An exposed strand edge poses a two-part chemical problem: its backbone offers hydrogen bonds that need precise alignment, while the greasy and charged side chains around it need partners of their own. Such a site lies on the target here, the DinG family ATP-dependent helicase YoaA from Staphylococcus.

Target sequence: MGMATYAVVDLETTGNQLDFDDIIQIGITFVRNNQIIDTYHSMIRTNLEIPPFIQALTSIEENMLQQAPYFNQVAQEIYDKIKDCIFVAHNVDFDLNFIKKAFKDCNIQYRPKKVIDTLEIFKIAFPTDKSYH

Starting minibinder, 87 residues: MIDIMELVERAFDLAEKELKDDEDYQVTLYIEAYENDDENDKNKVKYSMKVEVKNDNRVDRLNILIYGKDTIEKVLKKIDDFLEKIQ

Modelled complex:
């Protein structure tokens, strides 16, 4: 039995408007056979101002991004890591649309065939030590 | 009881088998688990699943309620019938 790799993607953005907002942080957890086999994390530099409510929500300030790469500098690396994975996210259309647009702006066409919107059942399979209490 | 991870993997396998390579499809699985105070009531819904198949021209969706008494084979047959129908 071949074992699929799941790429569990979590993005932070400057807002929720695909045409006007940028990715500012990307986290990816790679899971195979219910085990974490790798992770990827990067802050992403933007030329946009980060609204104060986004700074409060994400704990990301503009000075944290000054040394971060722009997305086009990491795009090929991210693509090579996720191109053969099942794409997984909470509210998957949000993360998928943002990352597809970010890739397209870098002339990379990302078209995953297998996508999962995460639900409670994946909390058991992909445990996190974070709490939102 | 259905193993949801097995269902997910076998559903994607069905989609890969049934959907022809001459079209560029995205298959999205949306799965919601239901809390049930009576864990022994096999007549209650345990999961809902939406199977979405999308390409540039159209979107096709199947909604399935999965009860505690259902077998994985019954759910997979519904998915297979759907995939055959949309071609």
């Amino acid at each position: 039995m071949g074992m699929a790799t799941y790429a569990v993607v979590d993005l932070e953005t400057t807002g929720n408007q695909l045409d006007f907002d940028d990715i500012i942080q990307i986290g990816i957890t790679f899971v195979r056979n219910n085990q974490i086999i790798d992770t990827y994390h990067s802050m992403i530099r933007t030329n946009l101002e980060i609204p104060p409510f986004i700074q409060a929500l994400t704990s990301i300030e503009e000075n944290m991004l000054q040394q971060a790469p722009y997305f086009n500098q990491v795009a090929q690396e991210i693509y090579d890591k996720i191109k053969d994975c099942i794409f997984v996210a909470h509210n998957v259309d949000f993360d998928l649309n943002f990352i597809k647009k970010a890739f397209k702006d870098c002339n990379i066409q990302y078209r995953p065939k297998k996508v999962i919107d995460t639900l409670e059942i994946f909390k058991i399979a992909f445990p996190t030590d974070k709490s939102y209490h | 009881m259905i193993d949801i991870m097995e269902l997910v993997e076998r559903a994607f396998d069905l989609a890969e088998k049934e959907l022809k390579d001459d079209e560029d499809y995205q298959v999205t699985l949306y799965i919601e688990a239901y809390e049930n105070d009576d864990e022994n009531d096999k007549n209650k819904v345990k999961y809902s699943m939406k199977v979405e198949v999308k390409n540039d021209n159209r979107v096709d969706r199947l909604n399935i309620l999965i009860y505690g008494k259902d077998t994985i084979e019954k759910v997979l047959k519904k998915i297979d019938d759907f995939l055959e129908k949309i071609q």

At the start, the binder's first strand pairs with the backbone of target K113, V115 and D117, and its first helix rests against target Y6, I86, I116, I121 and F122. All structures and outcomes here are computed predictions, and none has been measured. Each step mutates the incumbent, the best design so far. Residues belong to the binder unless marked as the target's.

Problem 1. In the first helix, E9 hydrogen-bonds to target Y6. Loop residue Y25 grazes target K113, and strand residue T28 rests on target V115. What does E9D+Y25F+T28S do?

Solution. The variant ranks far lower and is dropped. All three new residues keep the old contacts, and Y30 gains a hydrogen bond to target D93, so the contacts do not explain the loss.

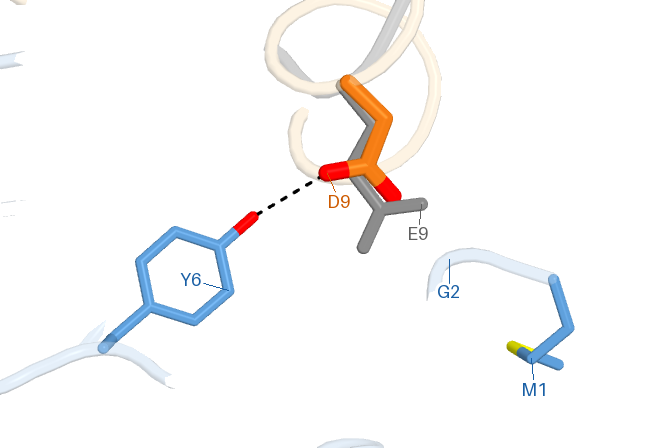
E9D beside target M1, G2 and Y6, with the old side chain gray, the new one orange and target residues blue. These views use one predicted model apiece and draw its polar contacts as dashes; the text follows the consensus of the predictions, so the two can differ.

Problem 2. Q26, on the first strand, hydrogen-bonds to target K100 and lies against target V115. How does Q26M fare?

Solution. The prediction is about level, and the starting design stays. M26 gives up the hydrogen bond and packs against target L96 and V115, while I31 gains a backbone bond to target D117. The gains may roughly offset the loss.

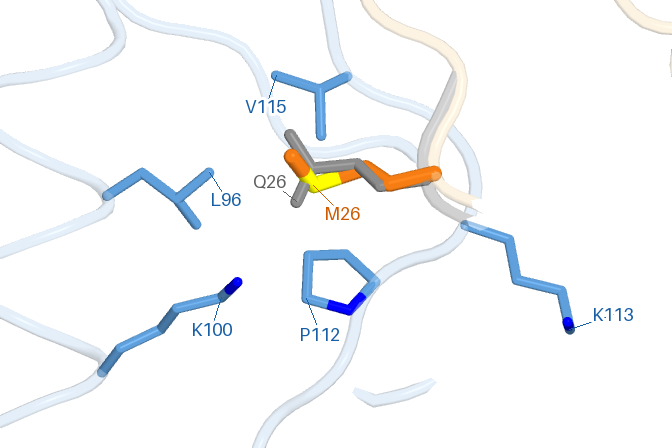
Q26M among target L96, K100 and V115.

Problem 3. L29 pairs its backbone with target V115 and D117. Y25 brushes target K113, and A33, further along the first strand, brushes target E120 and I121. What follows from Y25F+L29E+A33V?

Solution. It comes out far behind, with no reliable placement on the target. A plausible cause is the charge of E29 in nonpolar surroundings, though that mutation is not isolated.

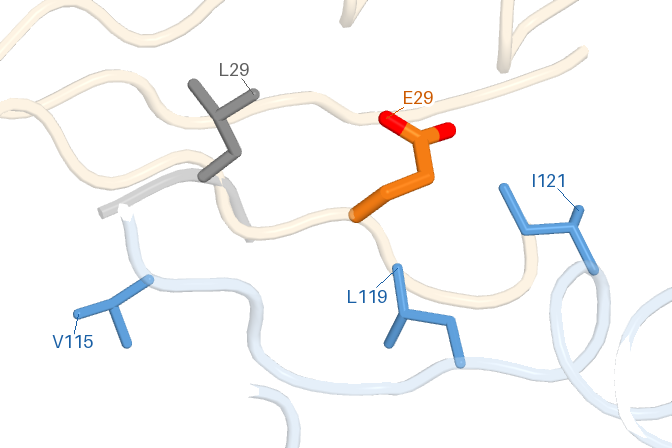
L29E laid onto the earlier design's pose, near target V115, L119 and I121.

Problem 4. V27 pairs its backbone with target K113 and V115. Its neighbors Q26 and T28 touch target V115, and Q26 also bonds to target K100. How does Q26E+V27D+T28I compare?

Solution. Predicted binding is far weaker, and the complex has no dependable arrangement. Aspartate is a poor strand former, and adjacent acids may further unsettle the pairing strand, but the three effects cannot be separated.

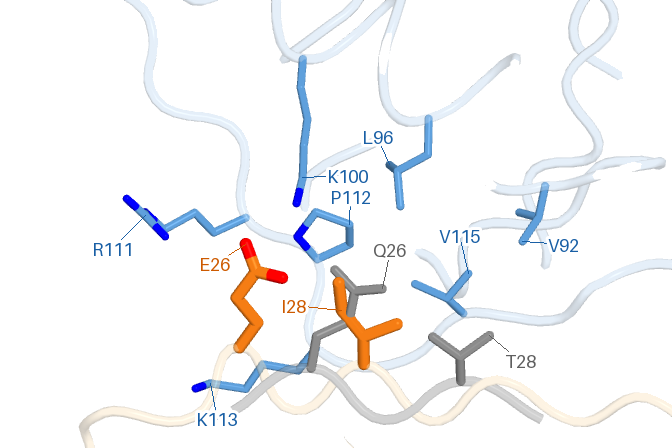
Q26E and T28I laid onto the earlier design's pose, near target L96, K100 and V115.

Problem 5. A15 sits in the first helix without a steady target contact. What is the effect of A15G?

Solution. It comes out ahead in the prediction and becomes the incumbent. G15 has no steady contact either, but I31 gains a backbone bond to target D117. Removing the methyl group may let helix and strand settle differently. The same bond appears in step 2 without benefit, so it is at most a partial explanation.

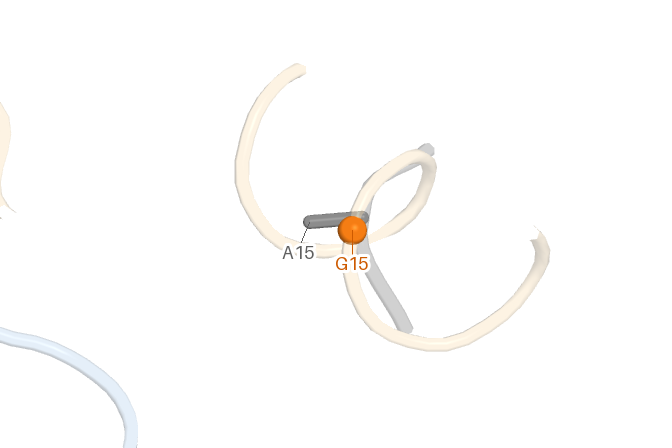
A15G, with no target residue close enough to draw.

Problem 6. E16, in the first helix, lies against target K114 and forms a salt bridge with it. What happens with E16R?

Solution. The mutation is expected to reduce affinity sharply. R16 finds no steady partner, and loop residues E23 and Y25 lose their contacts with target K113. Placing a positive charge opposite lysine probably turns attraction into repulsion.

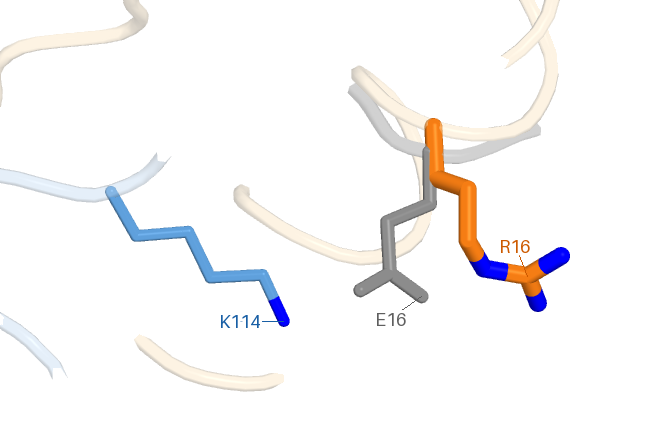
E16R beside target K114.

Problem 7. In the first helix, V8 skims target Y6 and I116, while F12 packs against target I86, K114 and I116. Y25 now rests on target K113. Where does V8Y+F12L+Y25F rank?

Solution. It ranks lower. Y8 reaches target I116, L12 keeps the old partners and D13 gains a salt bridge to target K114. However, F25 only grazes target K113, and I31 loses its backbone bonds to target D117 and T118. The reshaped helix face may shift the strand.

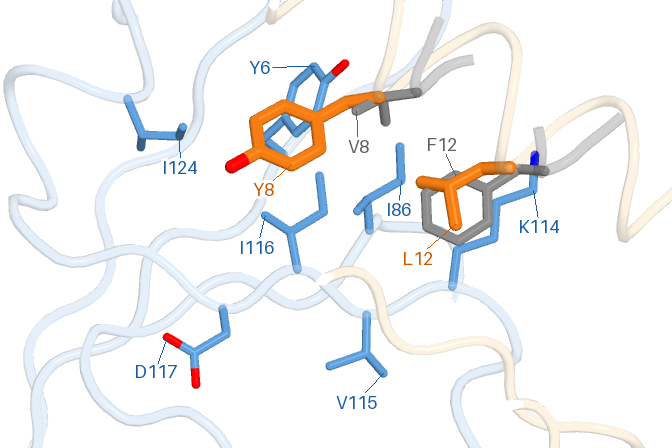
F12L and V8Y near target Y6, I86, K114 and I116.

Problem 8. Helix residue I4 packs against target I121, and E23 has a backbone hydrogen bond with target K113. Q26 contacts target K100 and V115. What does I4M+E23Y+Q26N do?

Solution. By the score it is far inferior. M4 and Y23 hardly reach their partners, and N26 moves to target K113. Y25 loses its packing there, and I31 loses its bond to target T118. The interface seems to loosen at both ends.

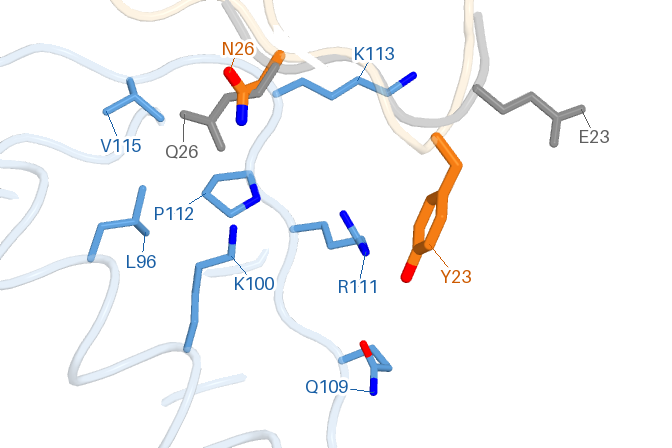
Q26N and E23Y near target K100, R111, K113 and V115.

Problem 9. K74, in the second helix, has no steady contact with the target. How does K74E fare?

Solution. It falls far behind in the prediction. E74 has no steady contact either, while V8 and L29 gain packing on target I116, which leaves the loss unexplained. The charge reversal might disturb the binder's own electrostatics.

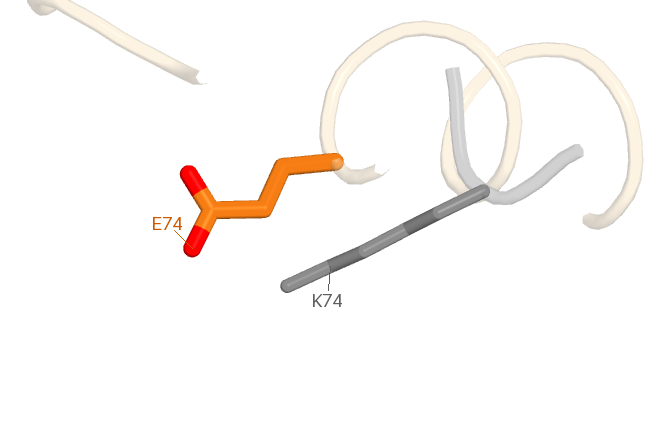
K74E, with the old binder laid onto the new pose and no target residue close enough to draw.

Problem 10. E18 in the first helix and D81 and E84 in the second all lack steady target contacts. What comes of E18L+D81N+E84K?

Solution. The ranking is essentially unchanged, and the mutations are not kept. None of the new residues engages the target, which suggests that some changes away from the interface are tolerated.

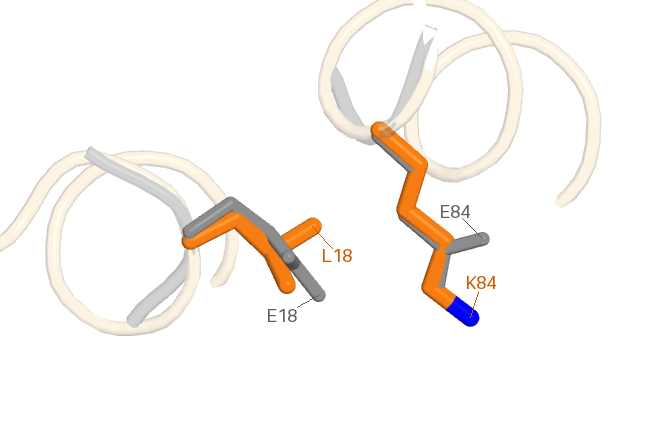
E18L and E84K, with no target residue close enough to draw.

Problem 11. V8 lightly touches target Y6 and I116, A33 lightly touches target E120, and V59 in the third strand has no steady target contact. How does V8I+A33P+V59I compare?

Solution. Predicted binding is stronger, and all three mutations join A15G in the incumbent. I8 packs against target Y6 and I116, and P33 against target E120. E32 gains packing on target T118 and hydrogen bonds to it and to the backbone of target L119, while Q26 loses its bond to target K100. Isoleucine may fill a gap and proline may steady the strand's end, but no single mutation can take the credit.

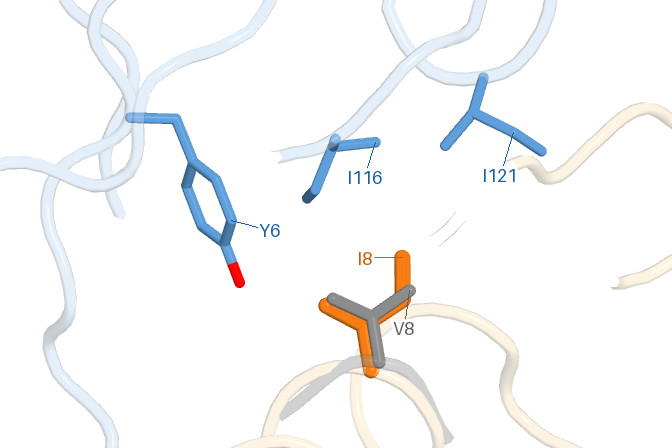
V8I beside target Y6, I116 and I121.

Problem 12. Loop residue D56 forms a salt bridge with target R111 in the starting design but has no steady contact in the incumbent. What does D56E do?

Solution. It is inferior by the score. E56 finds no partner, and E32 loses hydrogen bonds to target T118 and the backbone of target E120. The effect appears indirect, by a route the contacts do not reveal.

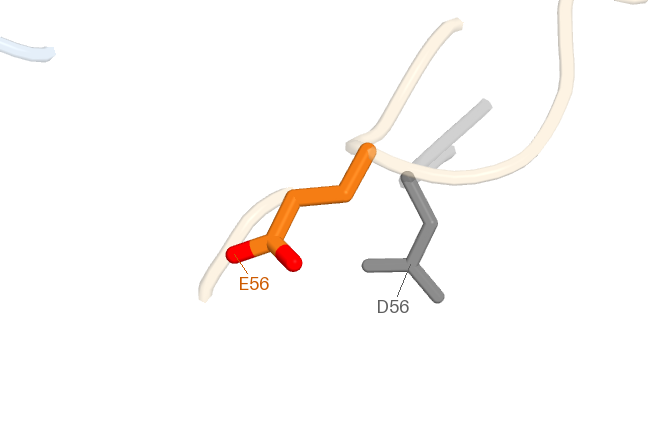
D56E, with no target residue close enough to draw.

Problem 13. Helix residue M5 lies against target Y6 and F122, E16 pairs with target K114, and E23 bonds to target K113. What follows from M5K+E16I+E23K?

Solution. The variant ranks much lower. K5 shifts to target A125 and F126, and I4 moves from target I121 to target A125. I16 touches target K114 without a salt bridge, and the loop loses its contacts with target R111 and K113. Charging a nonpolar contact and removing acids near a basic patch could both contribute.

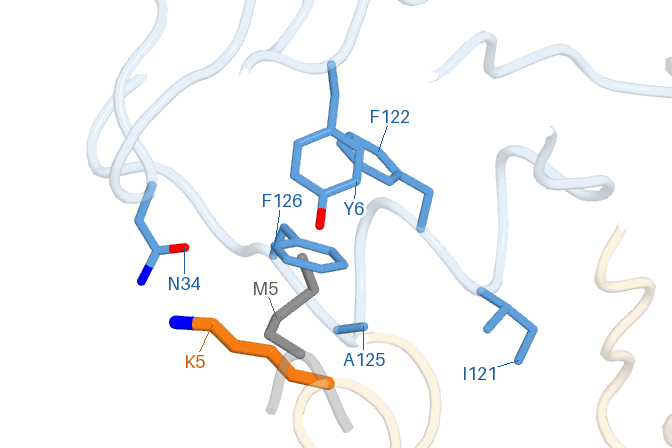
M5K near target Y6, F122, A125 and F126.

Problem 14. E9 now rests on target G2, Y25 on target K113, and strand residue Y30 on target D117. What is the effect of E9M+Y25F+Y30W?

Solution. A large drop in affinity is expected. W30 adds a hydrogen bond to target D117 and D24 a salt bridge to target K113, but M9 and F25 make only glancing contacts. E23 loses its bond to target K113, and I31 loses both its pairing with target D117 and its packing on target I121. The new side-chain bonds apparently cannot make up for these losses.

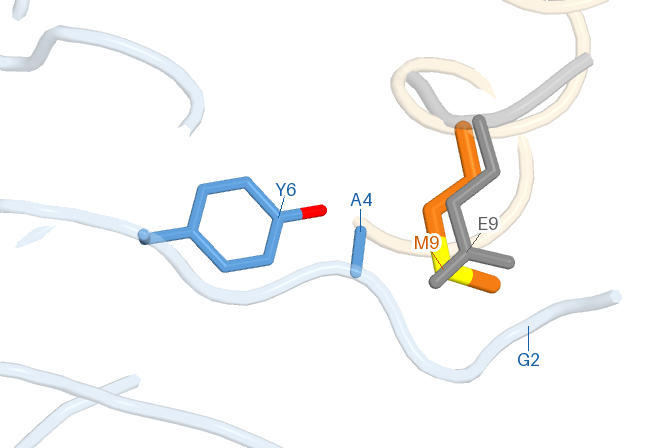
E9M near target G2, A4 and Y6.

Problem 15. The same E9, Y25 and Y30 touch target G2, K113 and D117, respectively. Where does E9Y+Y25R+Y30F rank?

Solution. It ranks far below the incumbent. Y9 bonds to the backbone of target M1 and F30 stays on target D117, but R25 scarcely meets target K113, perhaps through charge repulsion. E23, I31 and E32 lose hydrogen bonds to target K113, D117 and T118, suggesting a poorly seated strand.

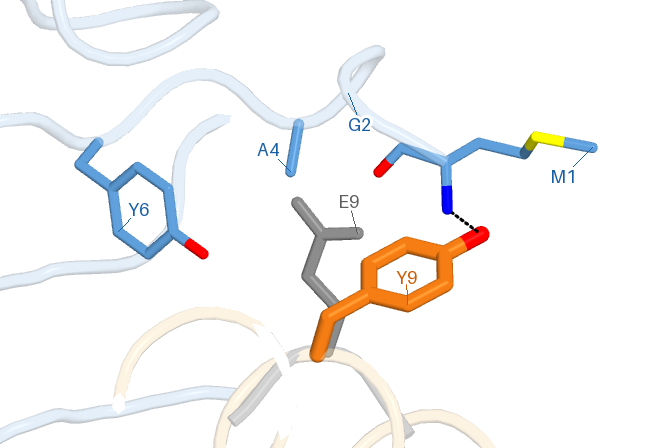
E9Y near target M1, G2, A4 and Y6.

Problem 16. E32, on the first strand, packs against target T118 and L119 and hydrogen-bonds to target T118 and the backbone of target L119 and E120. What happens with E32L?

Solution. Predicted binding is much weaker. L32 retains only the packing on target L119, although Q26 regains its bond to target K100. Leucine's side chain cannot accept hydrogen bonds, so the missing carboxylate is the likely cause.

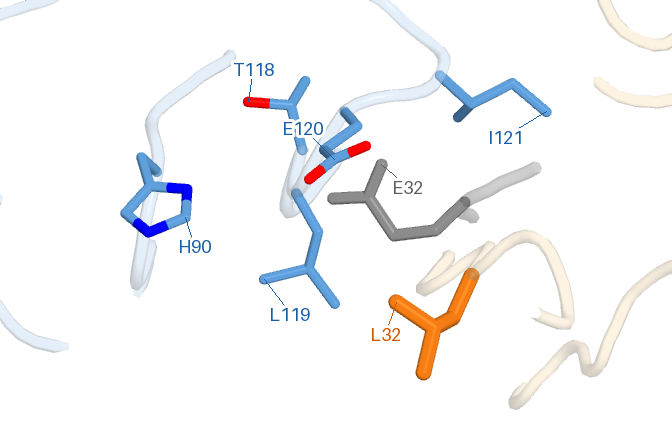
E32L among target H90, T118, L119 and E120.

Problem 17. M5 packs against target Y6 and F122, and F12 against target I86, K114 and I116. L29 pairs with target V115 and D117. How does M5K+F12N+L29R fare?

Solution. It comes out far behind, and the prediction yields no trustworthy complex. Making these nonpolar residues polar or charged probably spoils the hydrophobic face, and possibly the binder's fold.

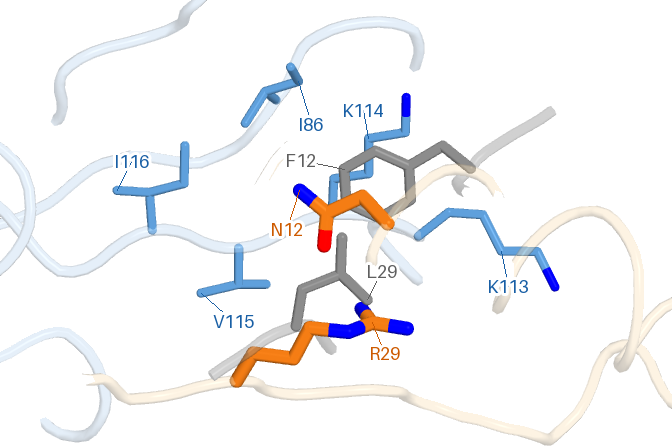
F12N and L29R near target I86, K114, V115 and I116.

The best design overall is the incumbent from step 11, which carries V8I+A15G+A33P+V59I. It ranks far higher than the start, and its interface is predicted with confidence.

Final sequence: MIDIMELIERAFDLGEKELKDDEDYQVTLYIEPYENDDENDKNKVKYSMKVEVKNDNRIDRLNILIYGKDTIEKVLKKIDDFLEKIQ

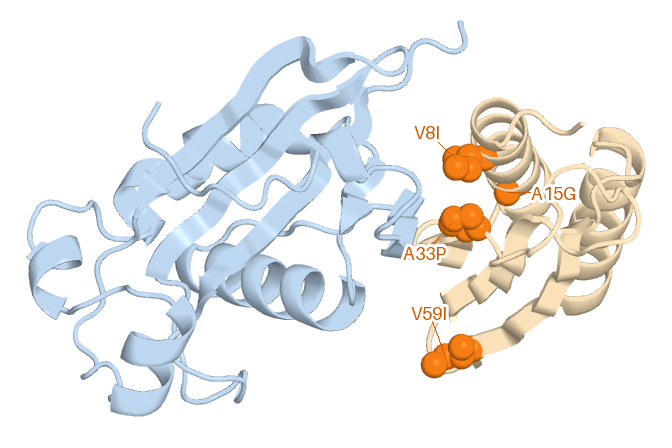
The final complex, with the target pale blue, the binder pale orange and side chains that differ from the start as orange spheres.

The predictions favor a binder that extends the target's sheet, with V27, L29 and I31 making backbone bonds along target K113 to T118. Beside that strand they favor a nonpolar helix face: I4 on target I121, M5 on target Y6 and F122, I8 on target Y6 and I116, and F12 on target I86, K114 and I116. Glycine at 15 helps on its own, whereas I8, P33 and I59 are supported only as a group.

Single mutations give the clearest support to two interface acids: E16 opposite target K114, and E32 against the target loop from T118 to E120. The binder loop of E23, D24 and Y25 meets the basic target residues R111 and K113. Every variant replacing Y25 ranks lower, though always with other mutations present. Position 26 accepts either glutamine or methionine.

The predictions disfavor a positive charge at 16, leucine at 32, and combinations that put charges at 5, 27 or 29. Residues without steady target contacts also call for care, as K74E and D56E show. Added contacts are most promising when the strand pairing and the packing around it stay intact.